# Mutating an antibody Fv against a MerR family regulator

The target, a MerR family transcriptional regulator from Chitinophagaceae: MSREELISANDFCTHHRIEISFLQSLQNYGLVEMTTVEHNVFLHPEQLSEVEKFIRLHYDLHVNMEGLDVIRHMLERMESLQKEASSLRNRLRFYEE

The starting antibody Fv: VH: QVQLVQSGAEVKKPGSSVKVSCKASGGIFFSYDISWVRQAPGQGLEWMGWIKASDGKTNYAQKFQGRVIITADESSNTAYMELNSLKSEDTAVYYCAKINKFFSGGSSRSSSTHFGIWGQGTMVTVSS VL: DIVLTQTPLSLPVSLGDQASISCRSSQSLLDSNGKNNLHWYLQKPGQSPKLLIYKVSYLRSGVPDRFSGSGSGTDFTLKISRVEAEDLGVYFCSQADQNYRFTFGAGTKLELK

In silico complex, binder last:
Amino acid sequence: MSREELISANDFCTHHRIEISFLQSLQNYGLVEMTTVEHNVFLHPEQLSEVEKFIRLHYDLHVNMEGLDVIRHMLERMESLQKEASSLRNRLRFYEE
Amino acid sequence: QVQLVQSGAEVKKPGSSVKVSCKASGGIFFSYDISWVRQAPGQGLEWMGWIKASDGKTNYAQKFQGRVIITADESSNTAYMELNSLKSEDTAVYYCAKINKFFSGGSSRSSSTHFGIWGQGTMVTVSS
Amino acid sequence: DIVLTQTPLSLPVSLGDQASISCRSSQSLLDSNGKNNLHWYLQKPGQSPKLLIYKVSYLRSGVPDRFSGSGSGTDFTLKISRVEAEDLGVYFCSQADQNYRFTFGAGTKLELK
């Protein structure tokens, strides 16, 4: 059951020494989605890597929520371009054979 | 804290056009994907299309292809939806909504795509 | 485009009743990872729709746990274990495909008897 892999938001915040309000702000900006199970709030493990990056950017580099949103958008665009470049390289290999 | 505020109600004649605005605040408009959804009185929700504010790329529902034009103006943080050749069945509340994407295992790919923030709606009435 | 069919279209209840709403898609909503991009929204009278449940069964944070979602492939269900007054309104299922094209069910109006 996929819910067995969920991460307690409170435990995550304790581990990273952050306030729950930071995660709530990320959700309000659409940068994380959180779910409720039996009155407790949980994070999806697929999002942990990105949230950990947001923590470092926000707390260590003082990037505000708007900046995190822009960075996420730019990273998403970069991955899309990398996929396109890979696809074009594969098509060129066909003609080089 | 992200908010979408839409233009006011409009009354239009058949055959005319309407342009509804959707002003974003509380975030960086450049990074928004804005969707338009309409709801005829007493009816369900109907997706019309979206725009990526960052590059102006659009995707339109088949039903509205050729009649709808969605644009974005970064200088005013506003998205627009223009619907042409209006008919009485176009009478509806028109919503804008910000698309929220949930990453899966990386920096860019979404495993869930939904409408997290909605404007208040704009009533467009088409009558002779 | 994918058609979502909701049943019933109207669901009269008394407060405290259990409620169940069905959403059936014209084609499977399973993606390449075996997950379904199927969501539920509630539109209360005079308000814009709000997300309740995403990816079939995940309650958005802040949504009461009397709501639940289930299903896979083509058949999906939203349940309310005990209906409260703030639950009244119209429920819509929605899907997004791999090309970010969206469709909605026609809605189910949850209303008092």

The heavy chain faces the target helix bearing Asp69, His73 and Glu76. The light chain, chiefly through its CDR-L2 loop, meets target residues Glu33 to Thr36 and His44. Numbering is sequential along each chain.

All structures and binding changes here are a computer model's predictions, not observations. Each variant is built on, and compared with, the baseline, the best design so far.

## Glycine in place of light-chain Ser57

Ser57, in CDR-L2, only grazes target Arg3. The takeaway for glycine here is that predicted binding holds steady, so the baseline stays. Gly57 brushes target Met1, and light-chain Ser61 loses a hydrogen bond to target Gln27. The Ser57 side chain seems to contribute little.

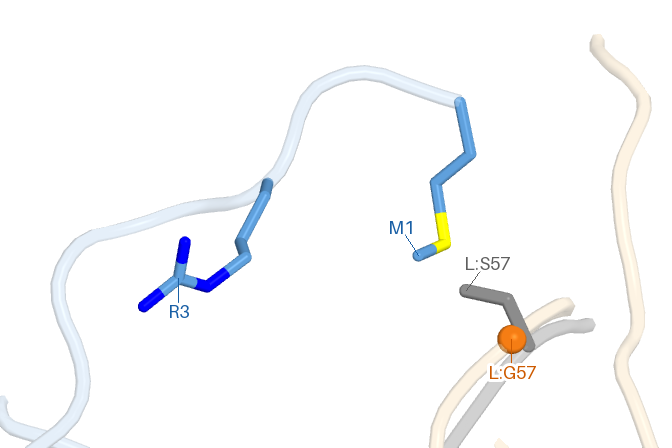
Glycine in place of light-chain Ser57, near target Met1 and Arg3, with the old side chain gray, the new residue orange and the target blue. Each close-up shows one of several predicted models, with close polar atoms joined by dashes; the text counts only contacts that most of the models share.

## Asparagine in place of heavy-chain Ser104, tyrosine in place of light-chain Leu59

Ser104, in CDR-H3, brushes target Glu46, while Leu59 hydrogen-bonds through its backbone to target Thr35 and Thr36. Relative to the baseline, this variant is predicted to bind worse and is dropped. Asn104 grazes target Arg72. Tyr59 keeps its backbone bonds, but nearby light-chain Ser61 and Gly62 lose their hydrogen bonds, suggesting a disturbed loop.

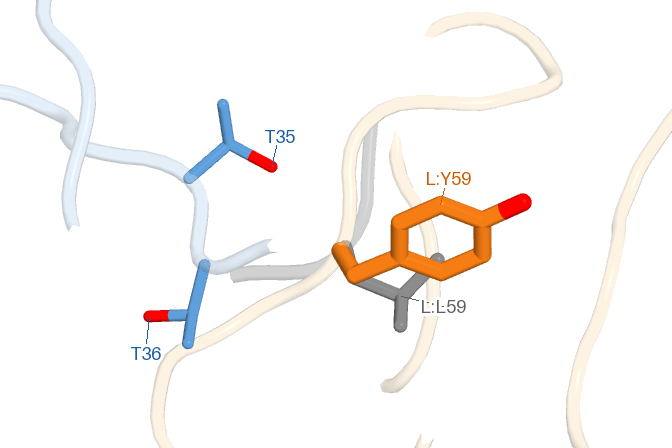
Tyrosine in place of light-chain Leu59, with target Thr35 and Thr36.

## Leucine in place of heavy-chain Phe29, serine in place of heavy-chain Gly105

Phe29, in CDR-H1, has no steady target contact; Gly105, in CDR-H3, shares a backbone hydrogen bond with target Glu46. Carrying both mutations, the antibody is expected to attach more firmly, and this becomes the baseline.

Leu29 stays off the target, and Ser105 merely skims target Glu46 and Ser49. Heavy-chain Gln1 and Tyr32 gain hydrogen bonds to target Tyr29 and Asp69, respectively, while other contacts lapse. The benefit may be indirect and cannot be assigned to either mutation.

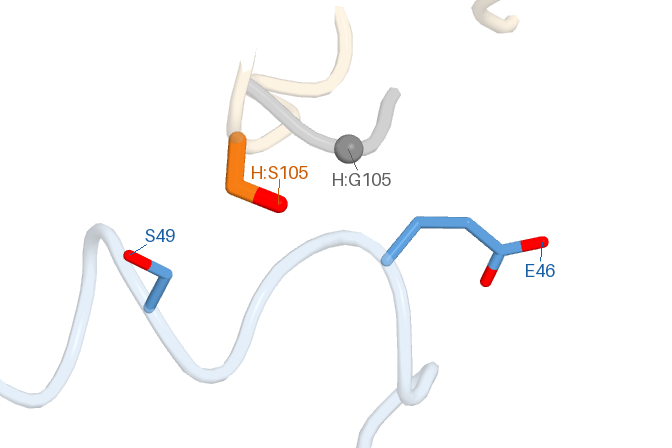
Serine in place of heavy-chain Gly105, with target Glu46 and Ser49.

## Histidine in place of light-chain Tyr58

Tyr58, in CDR-L2, packs against target Arg3, Leu6, Thr35 and His44. The modelled interaction suffers with histidine, and tyrosine stays. His58 hydrogen-bonds to target Glu4 but packs only against His44. The smaller, more polar ring probably covers this patch less well.

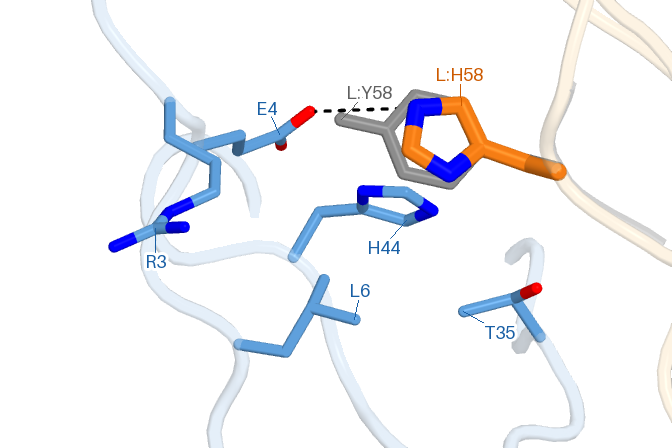
Histidine in place of light-chain Tyr58, with target Arg3, Glu4, Leu6, Thr35 and His44.

## Lysine in place of heavy-chain Arg109, tyrosine in place of light-chain Leu59

Arg109, in CDR-H3, forms a salt bridge with target Glu79; Leu59 makes its backbone bonds to target Thr35 and Thr36. The computed verdict is much worse binding, and the pair is discarded. Lys109 keeps the charge but loses the bridge, perhaps through shorter reach. As in the earlier Tyr59 variant, light-chain Ser61 loses its backbone bond to target Met34, so tyrosine may share the blame.

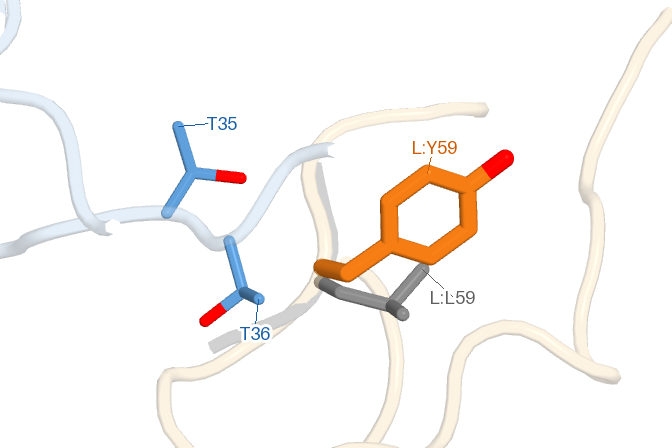
Tyrosine in place of light-chain Leu59, beside target Thr35 and Thr36.

## Lysine in place of light-chain Ser61

Ser61, in CDR-L2, rests against target Met34 and bonds to its backbone. With lysine, predicted binding deteriorates, so serine remains. Lys61 keeps both contacts, hydrogen-bonds to target Gln24, and packs against Gln24 and Val41. These added contacts do not explain the decline.

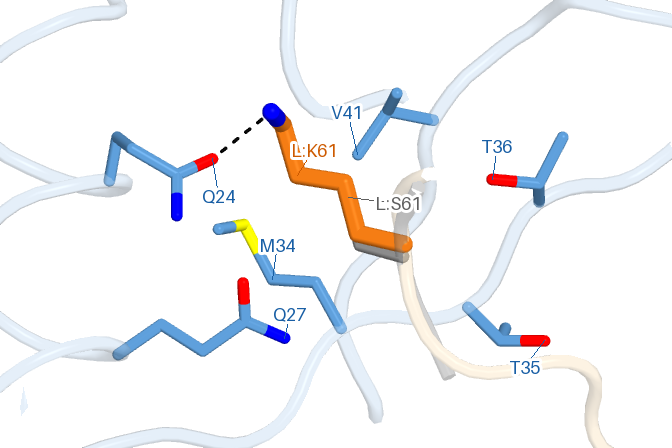
Lysine in place of light-chain Ser61, with target Gln24, Met34 and Val41 among the residues shown.

## Glycine in place of heavy-chain Asp55, glutamine in place of heavy-chain Asn100

Asp55, in CDR-H2, grazes target Arg77; Asn100, in CDR-H3, grazes target Gly30 and Glu33. This variant is predicted to bind about as well as the baseline, which stands. Gly55 loses contact and Gln100 keeps the same light touch, suggesting both positions are peripheral in this pose.

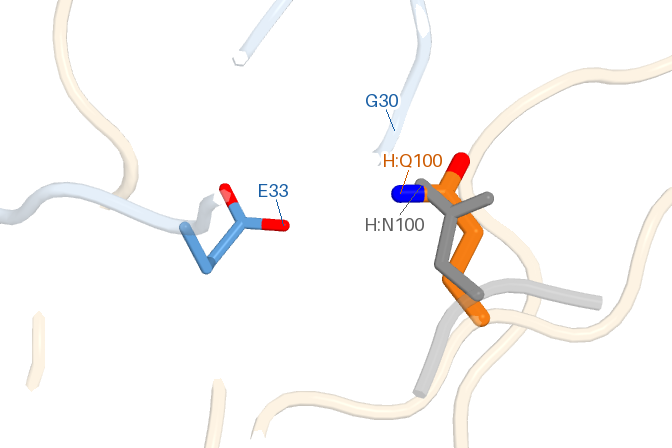
Glutamine in place of heavy-chain Asn100, with target Gly30 and Glu33.

## Histidine in place of heavy-chain Phe102, asparagine in place of light-chain Tyr58

Phe102, in CDR-H3, lies against target Glu33 and Gln47, while Tyr58 covers the patch around target His44. With these mutations, the antibody is expected to attach far less firmly, and neither is kept. The model finds no reliable pose. Making two aromatic contacts smaller and more polar at once plausibly removes too much packing.

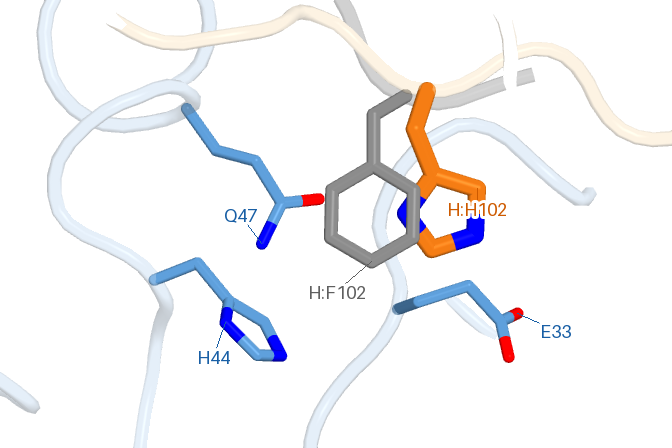
Histidine in place of heavy-chain Phe102, overlaid on the baseline pose, with target Glu33, His44 and Gln47.

## Glutamate in place of light-chain Tyr58

Here the tyrosine spanning target Arg3, Leu6, Thr35 and His44 is changed alone. The predicted interaction suffers greatly, and the baseline stays. Glu58 retains only the His44 contact and forms no salt bridge with Arg3. A flexible, charged side chain seems a poor substitute for a broad ring.

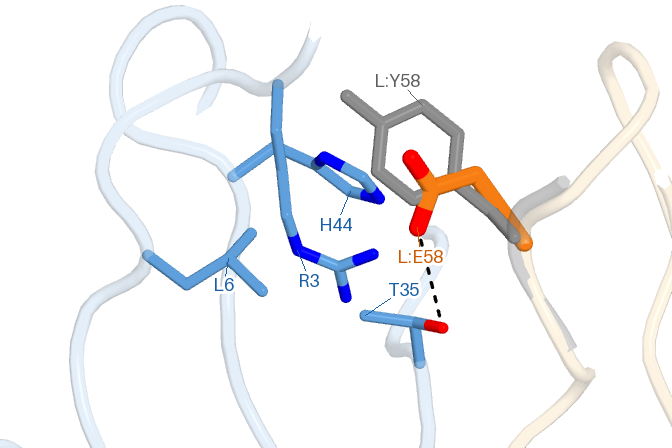
Glutamate in place of light-chain Tyr58, with target Arg3, Leu6, Thr35 and His44.

## Asparagine in place of heavy-chain Ser105, glycine in place of light-chain Tyr58

Ser105 skims target Glu46 and Ser49, and Tyr58 packs on its patch beside target His44. Modelled binding is much worse, so the pair is rejected. No trustworthy pose emerges. Losing the ring fits the other results at position 58, though Asn105 may contribute.

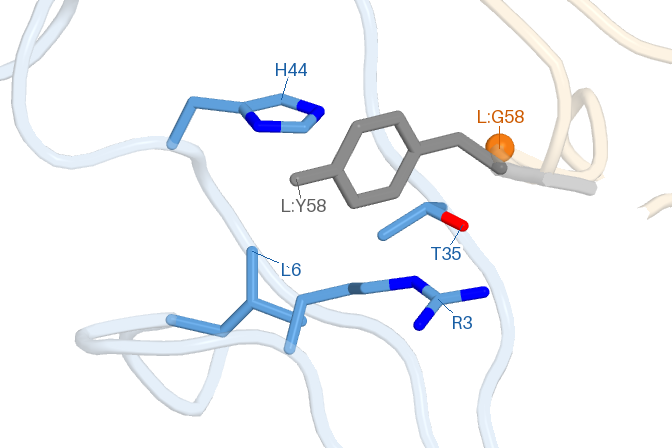
Glycine in place of light-chain Tyr58, overlaid on the baseline pose, with target Arg3, Leu6, Thr35 and His44.

## Arginine in place of heavy-chain Phe30, phenylalanine in place of light-chain Tyr54

Phe30, in CDR-H1, packs against target His73. Tyr54, a framework residue, lies against target Glu33 and His44 and hydrogen-bonds to the latter. Predicted binding deteriorates, and both originals stay. Arg30 hardly reaches His73; Phe54 still packs, now also on target Met34, but lacks the hydrogen-bonding hydroxyl. Either loss could be responsible.

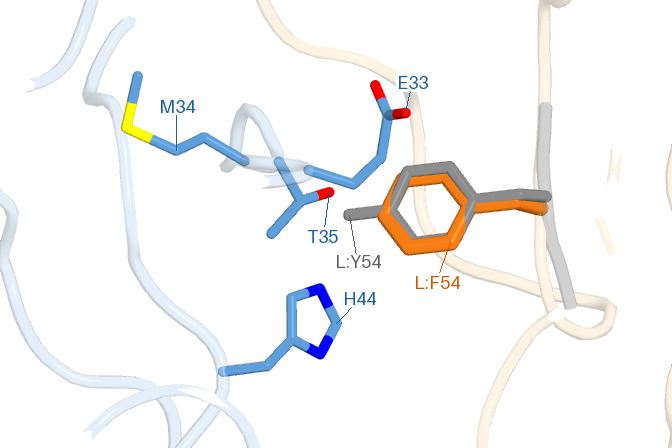
Phenylalanine in place of light-chain Tyr54, with target Glu33, Met34, Thr35 and His44.

## Arginine in place of heavy-chain Lys52

Lys52, in CDR-H2, has no steady target contact. The arginine variant is predicted to bind better and becomes the baseline. Arg52 packs against target His73 and Arg77, and heavy-chain Phe30 gains contact with target Met74, although the hydrogen bonds from heavy-chain Gln1 and Tyr32 lapse. Packing by the flat guanidinium group may outweigh repulsion from Arg77.

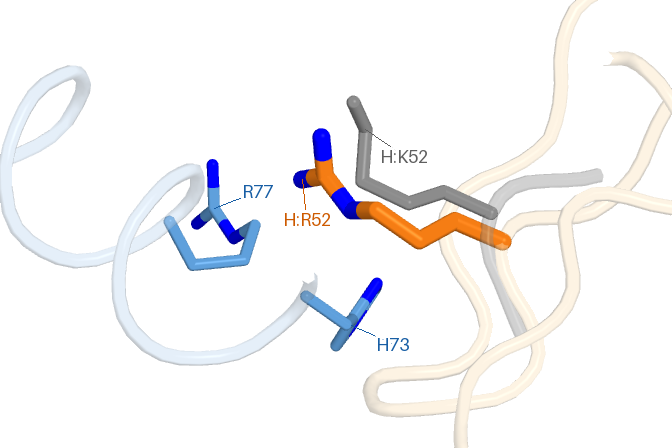
Arginine in place of heavy-chain Lys52, with target His73 and Arg77.

## Histidine in place of heavy-chain Tyr32, glutamate in place of heavy-chain Arg52

Tyr32, in CDR-H1, now only grazes target Asp69, while Arg52 leans on target His73 and Arg77. Carrying this pair, the antibody is expected to attach less firmly, so the baseline stands. His32 still grazes Asp69, and Glu52 scarcely meets Arg77 despite its opposite charge. Packing may matter more than charge at 52, although His32 clouds the comparison.

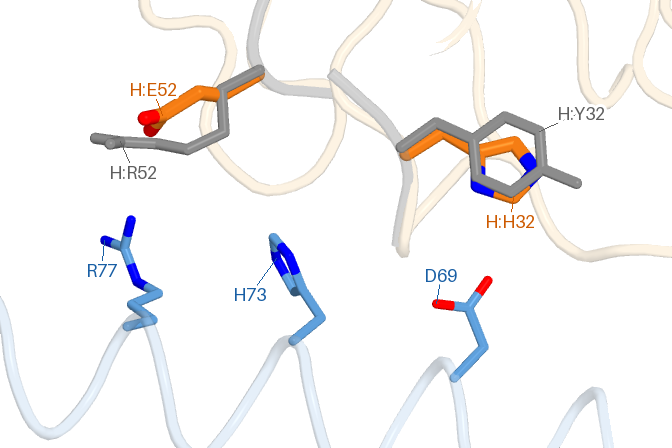
Glutamate in place of heavy-chain Arg52 and histidine in place of heavy-chain Tyr32, with target Asp69, His73 and Arg77.

## Glycine in place of heavy-chain Ser31

Ser31, in CDR-H1, hydrogen-bonds to target Asp69 and nestles against Asp69, Val70 and His73. The computed interaction suffers, and serine is retained. Gly31 only brushes His73. Its heavy-chain neighbors pick up contacts with those same target residues, but apparently cannot replace a snug hydroxyl side chain.

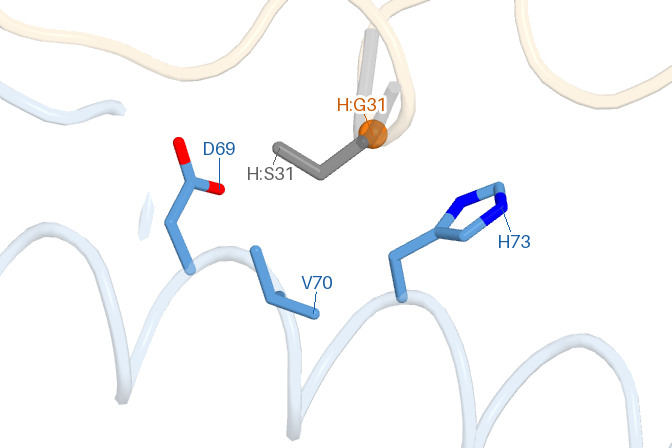
Glycine in place of heavy-chain Ser31, with target Asp69, Val70 and His73.

## Valine in place of heavy-chain Thr113, leucine in place of light-chain Arg60

Thr113, in CDR-H3, has no steady target contact; Arg60, in CDR-L2, forms a salt bridge with target Glu33. The predicted verdict is improved binding, making this the baseline. Val113 remains off the target, and Leu60 gives up the bridge for glancing contacts with target Gln27, Met34 and Thr36. The contacts do not explain the gain, and neither mutation is tested alone.

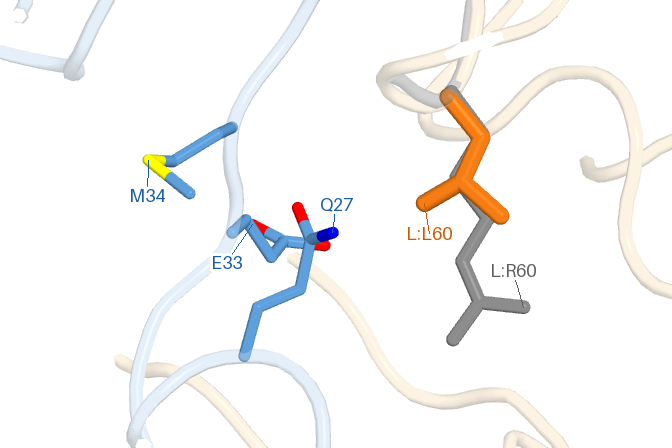
Leucine in place of light-chain Arg60, with target Gln27, Glu33 and Met34.

## Isoleucine in place of heavy-chain Ser110, asparagine in place of heavy-chain His114

In CDR-H3, Ser110 makes no steady target contact and His114 hydrogen-bonds to target Glu33. Predicted binding deteriorates sharply, and the pair is dropped. Asn114 keeps the bond and Ile110 stays off the target, yet heavy-chain Phe30 and Arg52 lose their packing on target Met74 and His73, respectively. A reshaped loop might shift the pose.

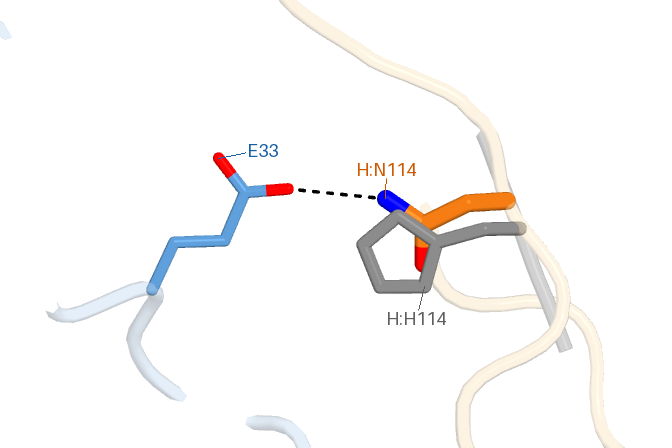
Asparagine in place of heavy-chain His114, with target Glu33.

## The resulting design

The best design carries heavy-chain Leu29, Arg52, Ser105 and Val113 with light-chain Leu60. It is predicted to bind far better than the start, with a confidently modelled interface.

Its sequence: VH: QVQLVQSGAEVKKPGSSVKVSCKASGGILFSYDISWVRQAPGQGLEWMGWIRASDGKTNYAQKFQGRVIITADESSNTAYMELNSLKSEDTAVYYCAKINKFFSSGSSRSSSVHFGIWGQGTMVTVSS VL: DIVLTQTPLSLPVSLGDQASISCRSSQSLLDSNGKNNLHWYLQKPGQSPKLLIYKVSYLLSGVPDRFSGSGSGTDFTLKISRVEAEDLGVYFCSQADQNYRFTFGAGTKLELK

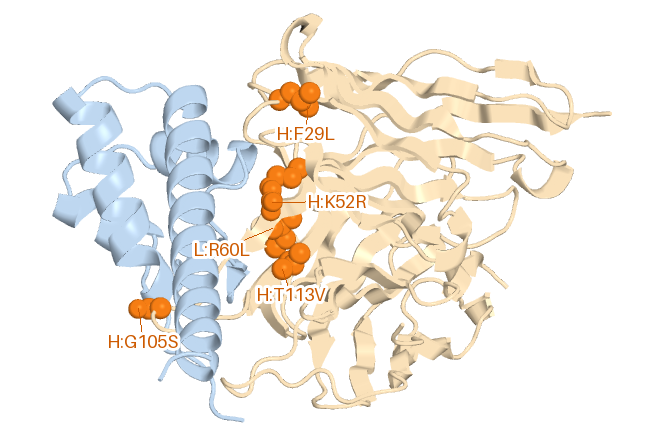
The final complex, with the target pale blue, the antibody pale orange and side chains that differ from the start as orange spheres.

## What the target wants

Along the target's Asp69 to Arg77 helix, the predictions favor a small hydrogen-bonding serine at heavy-chain 31 and an arginine at heavy-chain 52 that packs against target His73 and Arg77. Around target Thr35 and His44, they favor the broad ring of light-chain Tyr58, as every variant lacking it fares worse. Light-chain residues 59, 61 and 62 hold target Met34 to Thr36 through backbone bonds, with serine preferred over lysine at 61.

Evidence from paired mutations is less certain, but supports keeping aromatic heavy-chain Phe30 and Phe102 and light-chain Tyr54, along with heavy-chain Arg109 and His114, and avoiding tyrosine at light-chain 59. Above all, the predictions discourage trading close packing for a smaller side chain or a seemingly complementary charge.